The target is mouse RNA-binding protein 12B-A (Rbm12b1), in this segment: FYVHLKNLSLNTNKRDLRNLFRDTDLTNDQIKFVYKDERRTRYAFVMFKNQKDYNTALGLHKTVLQYRPVLIDPVSR

The starting binder is an antibody Fv: VH: QVQLVQSGAEVKKPGASVKVSCKGSGYTFTDYYMHWVRQAPGQRLEWIGEINPYSGDTKYNQKFKGRVTLTVDISASTAYMELSSLRSEDTAVYYCARDWGYYDAFDIWGQGTLVTVSS VL: DVVMTQSPLSLPVTPGEPASISCRSSQSLVYSEGYTYLSWYLQKPGQSPQLLIYKVSNRDSGVPDRFSGSGSGTDFTLKISRVEAEDVGVYYCMQGTHWPYTFGQGTKVEIK

In silico complex, binder last:
């Protein structure tokens, strides 16, 4: 169960995302920031181990983190 | 409301250096990559480099290798481009430009700074 | 460096008629996560460039819907459905997928 996070601050770290998703069982190995040529982007992928956590995460769409509404979309695979 | 305001025009002799400033306002300065782009008269736009204002990390177009330095002053919300060993072909308008999201587009541009290099 | 080639380089138009500008890259502009970093800018006479389109087809805020972008891989198009007098200037495509970032030669749009 993967979500695509968009519009992240360039300063967002994994601890910030664990706090955003504090109602889920999320660990650092489930979070992957997207880099382009070794530079941070505003994207990340987060894997959730179950449907309940995945739905909880999708419900946080547009929550403000570091002055930016975080966009949270399902990943099409 | 979001603005990039650049320093004024410069006239320089070959071999000199120039330092152009770019003050950002109306947004969180450290949360956006800042890019520098130039346009010589009648020529296409040319990317010079970028800086992450939070970390100070830079990436330069190899064309300018050894001659360009990008810096920031976070407390002044100001980016700087210094170009050394100036040549007549460096005569151009120099722009700063904010990267809107993630290096895919420059959504806000400064007004441009004309640098003229002549003997 | 990725070479960006625009066609035509000069485009005289009649107000109210459509216009189309082609941009071709020497390499695919699709990055490893699947996004294509192709953008379009208009530089009106005496002004800084202004963003029109990012990631191939997304209009920047405040850009009229008569502007549209399309394409994939190496071939991209900017269309203006009905040209207005205020649309004159030089249009540039830019790729942000590969370092260094590169621009096309520009397409000068002017009223005939």
């Amino acid at each position: 169960f993967y979500v695509h996070l968009k519009n992240l601050s360039l300063n967002t770290n994994k601890r910030d995302l664990r706090n955003l998703f504090r109602d889920t069982d999320l660990t650092n190995d489930q979070i992957k920031f997207v880099y382009k040529d070794e530079r941070r982007t505003r994207y990340a992928f987060v894997m959730f181990k179950n449907q309940k956590d995945y739905n909880t995460a999708l419900g946080l769409h547009k929550t403000v983190l570091q002055y930016r509404p975080v966009l949270i979309d399902p990943v099409s695979r | 409301q979001v603005q990039l305001v650049q320093s004024g025009a410069e006239v320089k002799k070959p071999g000199a250096s120039v330092k152009v400033s770019c003050k950002g306002s109306g947004y969180t300065f450290t949360d956006y990559y800042m890019h520098w782009v130039r346009q010589a008269p009648g020529q296409r736009l040319e990317w010079i480099g970028e800086i992450n204002p939070y970390s100070g990390d830079t990436k330069y177009n190899q064309k300018f290798k050894g001659r360009v330095t990008l810096t920031v002053d976070i407390s002044a919300s100001t980016a700087y481009m210094e170009l050394s060993s100036l040549r007549s072909e460096d005569t151009a308008v120099y722009y700063c430009a904010r990267d809107w999201g993630y290096y895919d587009a420059f959504d806000i541009w400064g007004q441009g700074t004309l640098v003229t290099v002549s003997s | 460096d990725v070479v960006m080639t625009q066609s035509p380089l000069s485009l005289p138009v009649t107000p109210g008629e459509p216009a189309s500008i082609s941009c071709r890259s020497s390499q695919s502009l699709v990055y490893s996560e699947g996004y294509t970093y192709l953008s379009w800018y208009l530089q009106k006479p005496g002004q800084s460039p202004q963003l029109l389109i990012y990631k191939v087809s997304n209009r920047d805020s405040g850009v009229p819907d008569r502007f549209s972008g399309s394409g994939s891989g190496t071939d991209f198009t900017l269309k203006i459905s009905r040209v207005e007098a205020e649309d004159v200037g030089v249009y540039y495509c830019m790729q942000g997928t590969h370092w260094p970032y590169t621009f096309g030669q520009g397409t000068k749009v002017e009223i005939k």

The site takes in the target's loop residues N7, S9 to N11, K36 to R40, R42 and Y67, with Y43 and R68 on strands. Binder residues are marked VH or VL, unmarked residues are the target's, and numbering is sequential along each chain. All structures and binding outcomes here are computed, not measured. Each variant is compared with the parent sequence, the best design up to that point.

We begin with VH W100E/Y103G in CDR-H3, whose original contacts are unknown because the starting Fv cannot be placed reliably. The model predicts impaired binding. The variant's pose is also uncertain, so it offers no explanation.

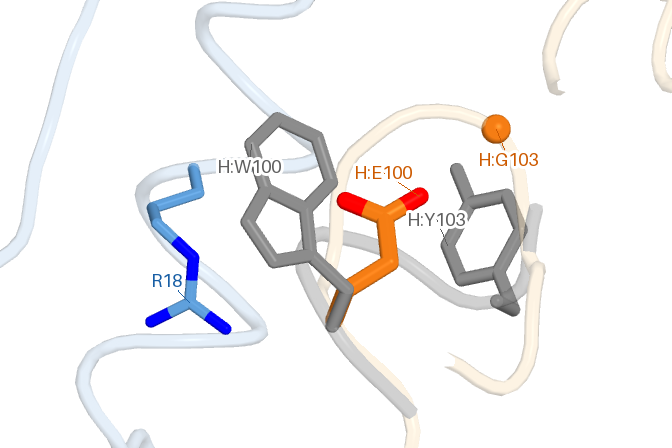
VH W100E/Y103G near R18, with the old binder overlaid on the new pose, old side chains gray, new ones orange and target residues blue. Dashes in these pictures mark polar contacts in a single prediction; the discussion ignores those that don't recur across predictions.

VH W100S puts a small polar residue in place of that tryptophan. Predicted binding strength seems lower than for the parent sequence, again without a pose I would trust.

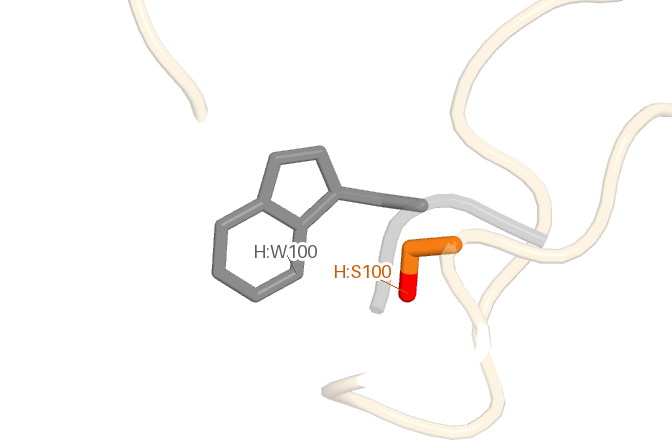
VH W100S, with no target residue close enough to draw.

VH W100E/D104N adds one acid to CDR-H3 and removes another. It yields a looser binder in the model, and the docking stays unresolved.

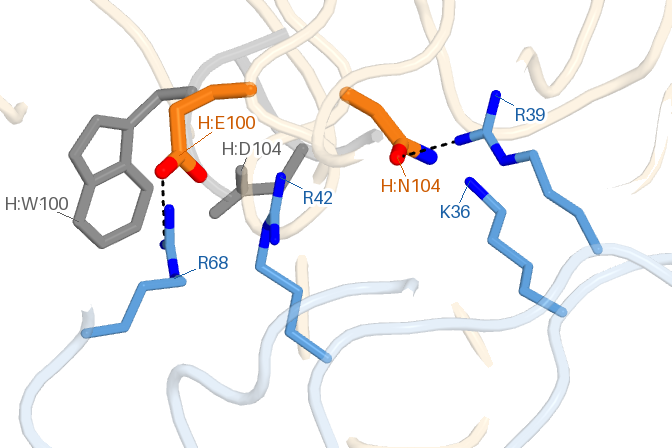
VH W100E/D104N with K36, R39, R42 and R68.

VH W100D tries the shorter acid alone. It is a slight improvement for predicted binding and becomes the parent sequence. A pose now emerges, with a backbone hydrogen bond between VH D100 and R42. An acid may suit these basic surroundings, though that bond doesn't explain a side-chain preference.

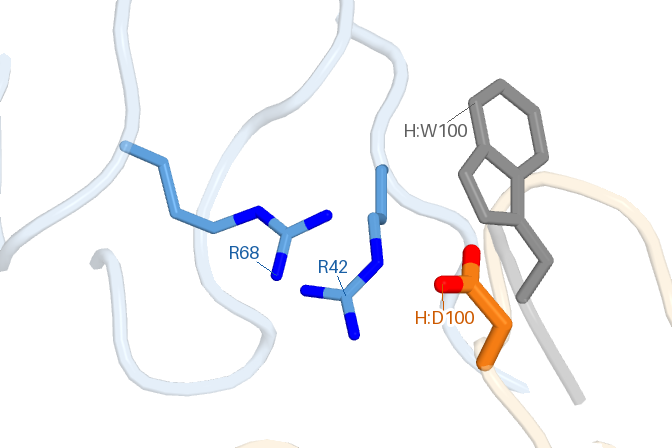
VH W100D with R42 and R68.

VL W99R replaces a CDR-L3 tryptophan that grazes D37. I'd call it neutral for predicted binding, and it is not kept. The arginine hydrogen-bonds to the backbone of D37, and VH K59 gains a salt bridge to E38, but repulsion from nearby R39 may cancel the benefit.

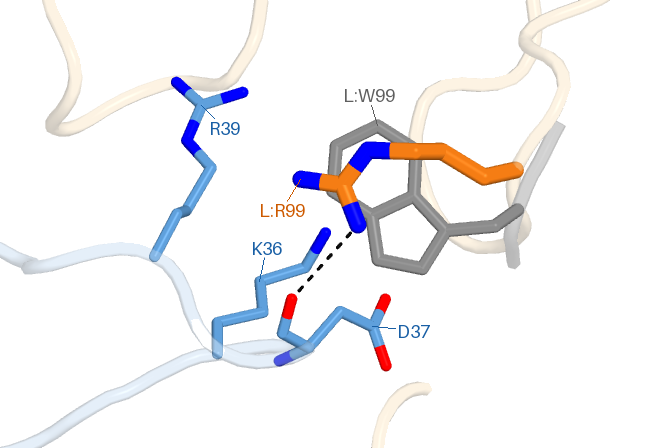
VL W99R with K36, D37 and R39.

VH D100E/G101D alters the residue bonded to R42 and a glycine that brushes T41 and R42. The model predicts impaired binding, and the pose becomes unreliable. The loop may need glycine's small size or flexibility, but the replacements aren't separated.

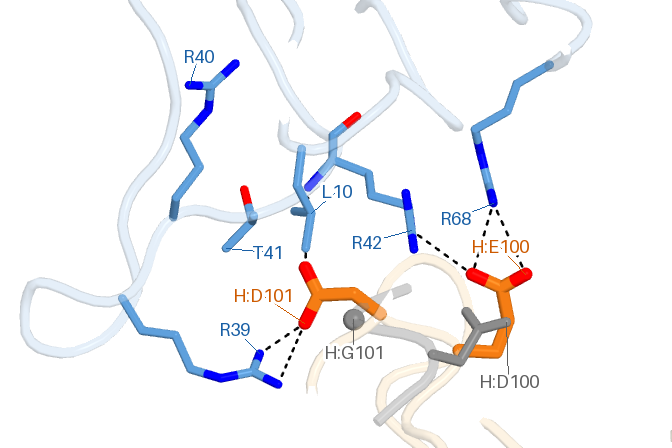
VH D100E/G101D with L10, R39 to R42, and R68.

VH D100Y exchanges the aspartate beside R42 for an aromatic residue. Predicted binding seems slightly stronger, so it is carried forward. Tyrosine keeps the backbone bond to R42 and adds a hydrogen bond to R68, suggesting that its reach helps, although VH Y102 stops packing against R42.

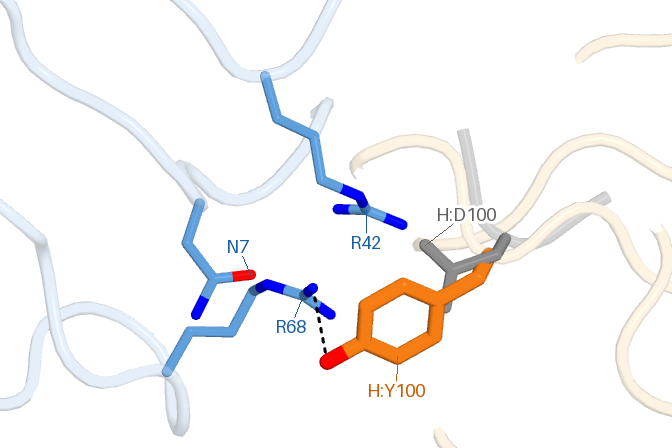
VH D100Y with N7, R42 and R68.

VH D57W/VL Y31W changes a CDR-H2 aspartate with no stable contact and a CDR-L1 tyrosine that rests on K36 and bonds to the D37 backbone. The pair yields a tighter predicted binder and is kept. VH W57 lies against E38 and R39, and VL W31 against V34 and K36. The added packing plausibly outweighs the lost hydrogen bonds, including that from VH Y100 to R68.

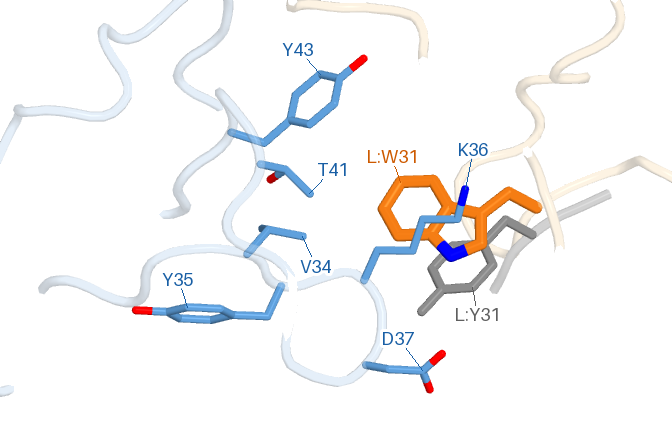
VL Y31W with V34 to D37, T41 and Y43.

VH W57D/VH Y100E/VL W31Y takes those tryptophans off their patches and replaces a tyrosine that now lacks a steady partner. This is a setback for predicted binding. VH E100 forms a salt bridge with R68 and VL Y31 recovers its earlier contacts, but VH D57 holds nothing. Lost tryptophan packing is the likely cost.

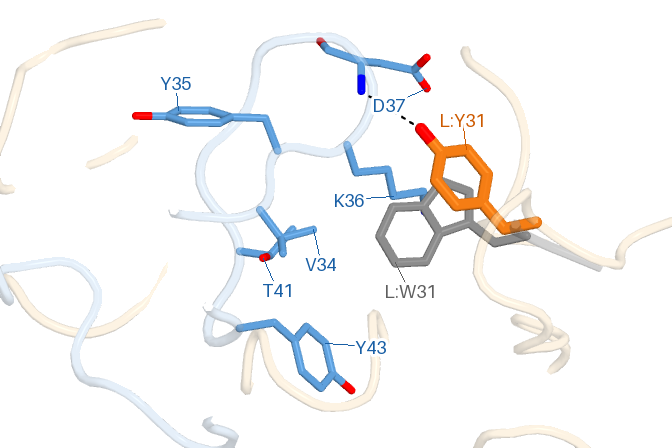
VL W31Y with V34 to D37, T41 and Y43.

VL G34D puts an acid at a CDR-L1 position with no lasting target contact. I'd call it neutral in the model, and the parent sequence stays. The aspartate finds no partner either, and the shifts in tyrosine contacts elsewhere seem to balance.

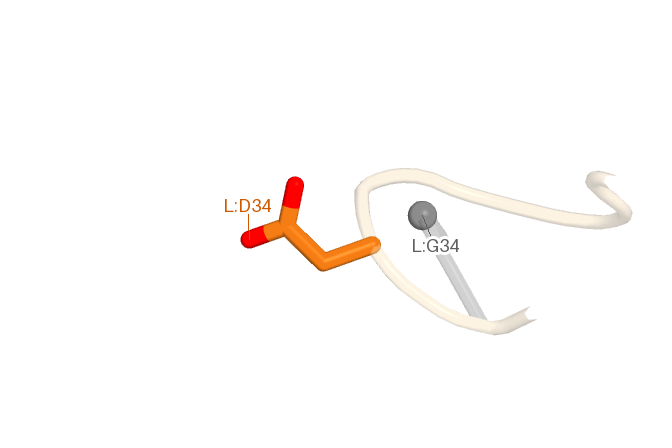
VL G34D, with the old binder overlaid on the new pose and no target residue close enough to draw.

VH Y100E/VL W99Y replaces the unengaged CDR-H3 tyrosine and a tryptophan now packed against D37 and R39. The model predicts slightly improved binding, and both are retained. VH E100 makes the backbone bond to R42 and the salt bridge to R68, while VL Y99 only skims D37 and R39. The charge pair may narrowly repay the lost packing.

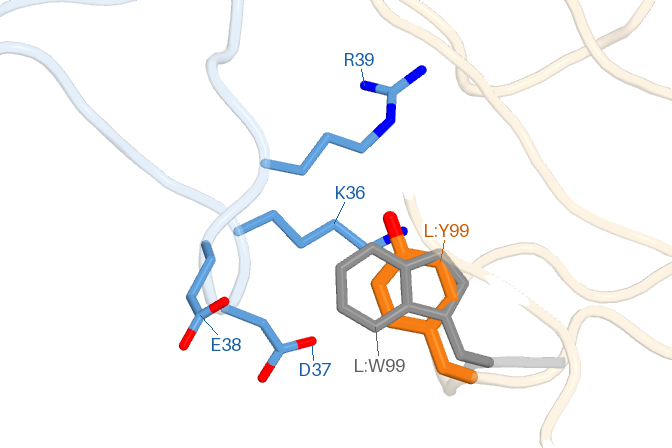
VL W99Y with K36, D37, E38 and R39.

VH W57Y/VL S39N/VL H98R shrinks the ring on E38 and R39 and changes CDR-L1 and CDR-L3 residues that have no regular contact. Predicted binding seems weaker than for the parent sequence. VH Y57 covers the same residues, but VH Y102 rearranges and VH D104 loses its salt bridge to K36. Those indirect changes may matter, though I can't assign them to one replacement.

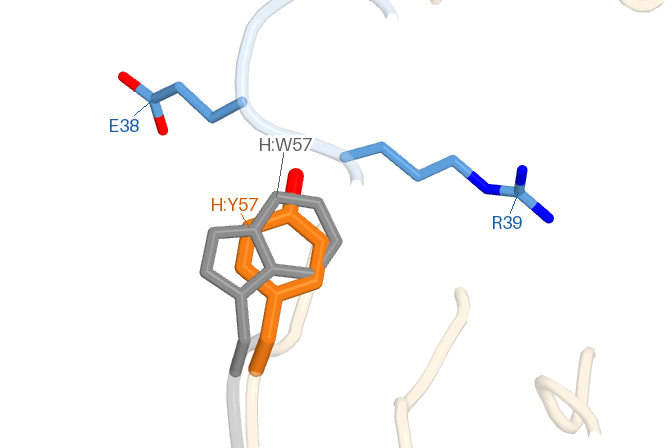
VH W57Y with E38 and R39.

VH Y54S/VL S39N/VL K55G removes a CDR-H2 ring resting on N11, revisits the noncontacting serine, and replaces a CDR-L2 lysine that grazes Y43. It yields a tighter binder in the model and becomes the parent sequence. VH S54 only brushes L10 and N11, neither VL residue engages the target, and VH Y102 trades packing for a hydrogen bond to N7. These contacts explain little, though shedding a positive charge near a basic surface could help.

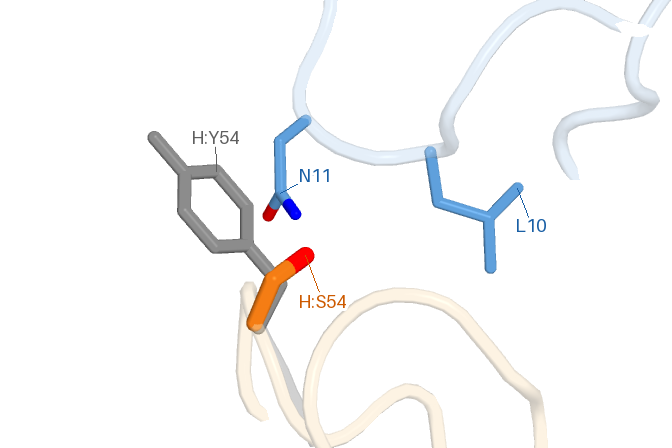
VH Y54S with L10 and N11.

VL Y35W enlarges a CDR-L1 ring lying against H4 and Y43. It is a setback for computed binding. The tryptophan keeps Y43 but loses H4, and VH Y102 loses its bond to N7, so the larger ring probably fits less well.

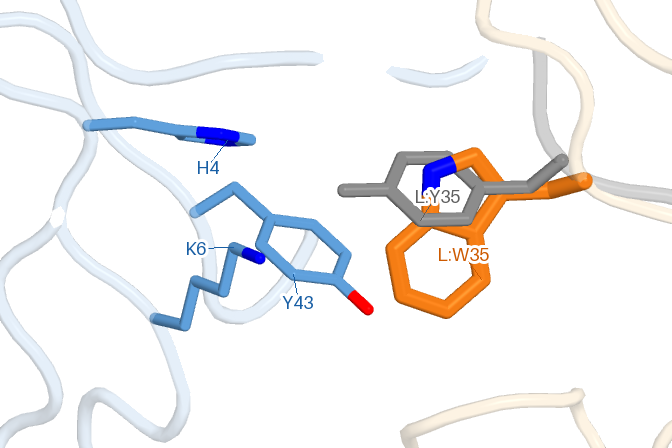
VL Y35W with H4, K6 and Y43.

VH W57Y/VL W31Y replaces the tryptophans on E38 and R39 and on V34 and K36, respectively. I'd call it neutral for predicted binding, and it is not adopted. VH Y57 preserves the packing, while VL Y31 exchanges V34 for a bond to the D37 backbone. Either ring appears serviceable at these positions.

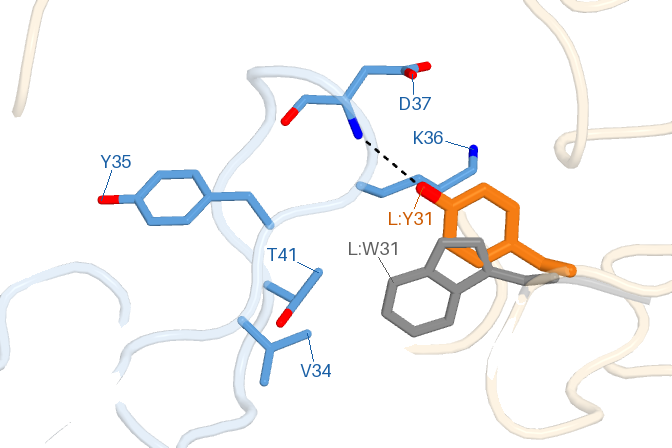
VL W31Y with V34 to D37 and T41.

VH T28Y/VL W31Y changes a CDR-H1 threonine at the edge of Y67, along with the tryptophan on V34 and K36. Predicted binding seems level with the parent sequence, which stays. VH Y28 packs against Y67 and VL Y31 bonds to the D37 backbone, but VL Y35 comes off Y43, perhaps offsetting the gains.

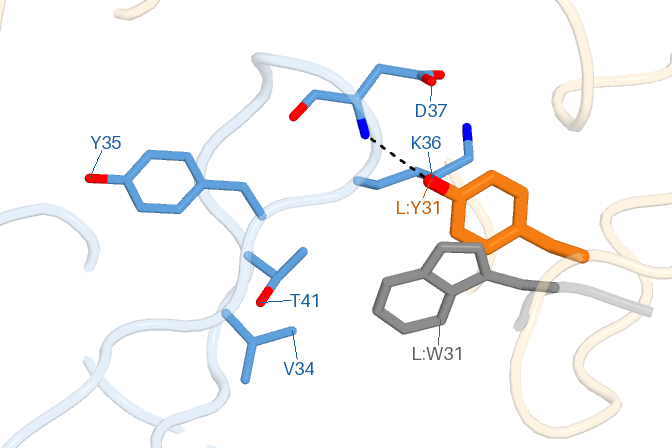
VL W31Y beside V34, Y35, K36, D37 and T41.

VL W31Y/E33D/H98R replaces that same tryptophan, a glutamate lightly touching V34 and F45, and the unengaged CDR-L3 histidine. It yields a tighter predicted binder and is kept. VL Y31 now packs against K36 and D37 and hydrogen-bonds to both the backbone and side chain of D37, while VH Y102 settles back onto R42 and Y43. VL D33 and VL R98 make no stable contact, so any help from them is presumably indirect.

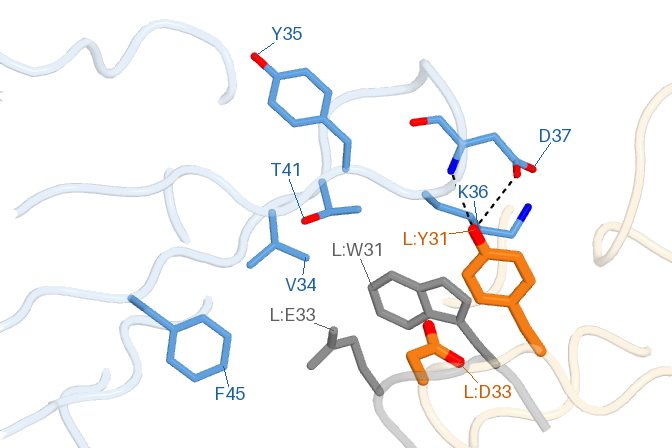
VL W31Y/E33D with V34 to D37, T41 and F45.

This variant is the best overall, with far better predicted binding than the start and a moderately confident interface. It carries VH Y54S/D57W/W100E and VL E33D/S39N/K55G/H98R/W99Y.

Its sequence is: VH: QVQLVQSGAEVKKPGASVKVSCKGSGYTFTDYYMHWVRQAPGQRLEWIGEINPSSGWTKYNQKFKGRVTLTVDISASTAYMELSSLRSEDTAVYYCARDEGYYDAFDIWGQGTLVTVSS VL: DVVMTQSPLSLPVTPGEPASISCRSSQSLVYSDGYTYLNWYLQKPGQSPQLLIYGVSNRDSGVPDRFSGSGSGTDFTLKISRVEAEDVGVYYCMQGTRYPYTFGQGTKVEIK

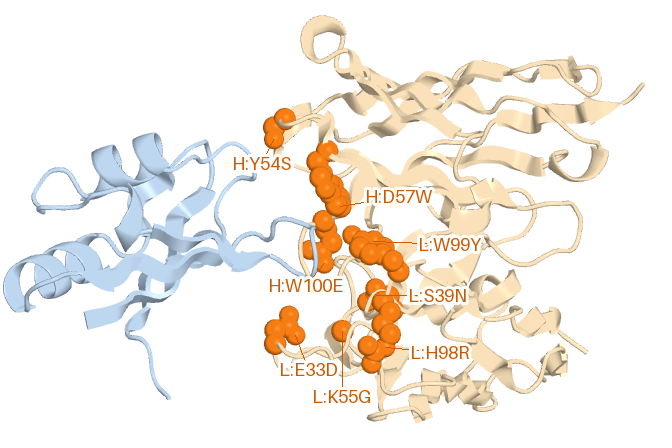
The final complex, with the target pale blue, the binder pale orange and side chains that differ from the start as orange spheres.

For this target, the predictions favor acids placed against its basic residues: VH D31 on R42 and R68, VH E50 and VH D99 on R39, and VH D104 on K36 and R39. Around them they favor aromatic rings, which can lie along long charged side chains: VH Y33 on L10 and R39, tryptophan or tyrosine at VH 57 on E38 and R39, VH Y102 on R42 and Y43, and VL Y31 and VL Y37 on K36. Hydrogen bonds from VH T30, VH Y32 and the backbone of VL G96 complete the interface. Many of these positions were never varied, so their roles rest on the modelled pose.

At VH 100, aspartate, tyrosine and glutamate each feature in slight predicted gains, whereas serine does worse than the original tryptophan. The predictions argue against tryptophan at VL 35 and, less certainly because the replacements came in groups, against losing the ring at VH 57 or disturbing VH G101, VH Y103 or VH D104. An arginine placed beside R39 brings no predicted benefit.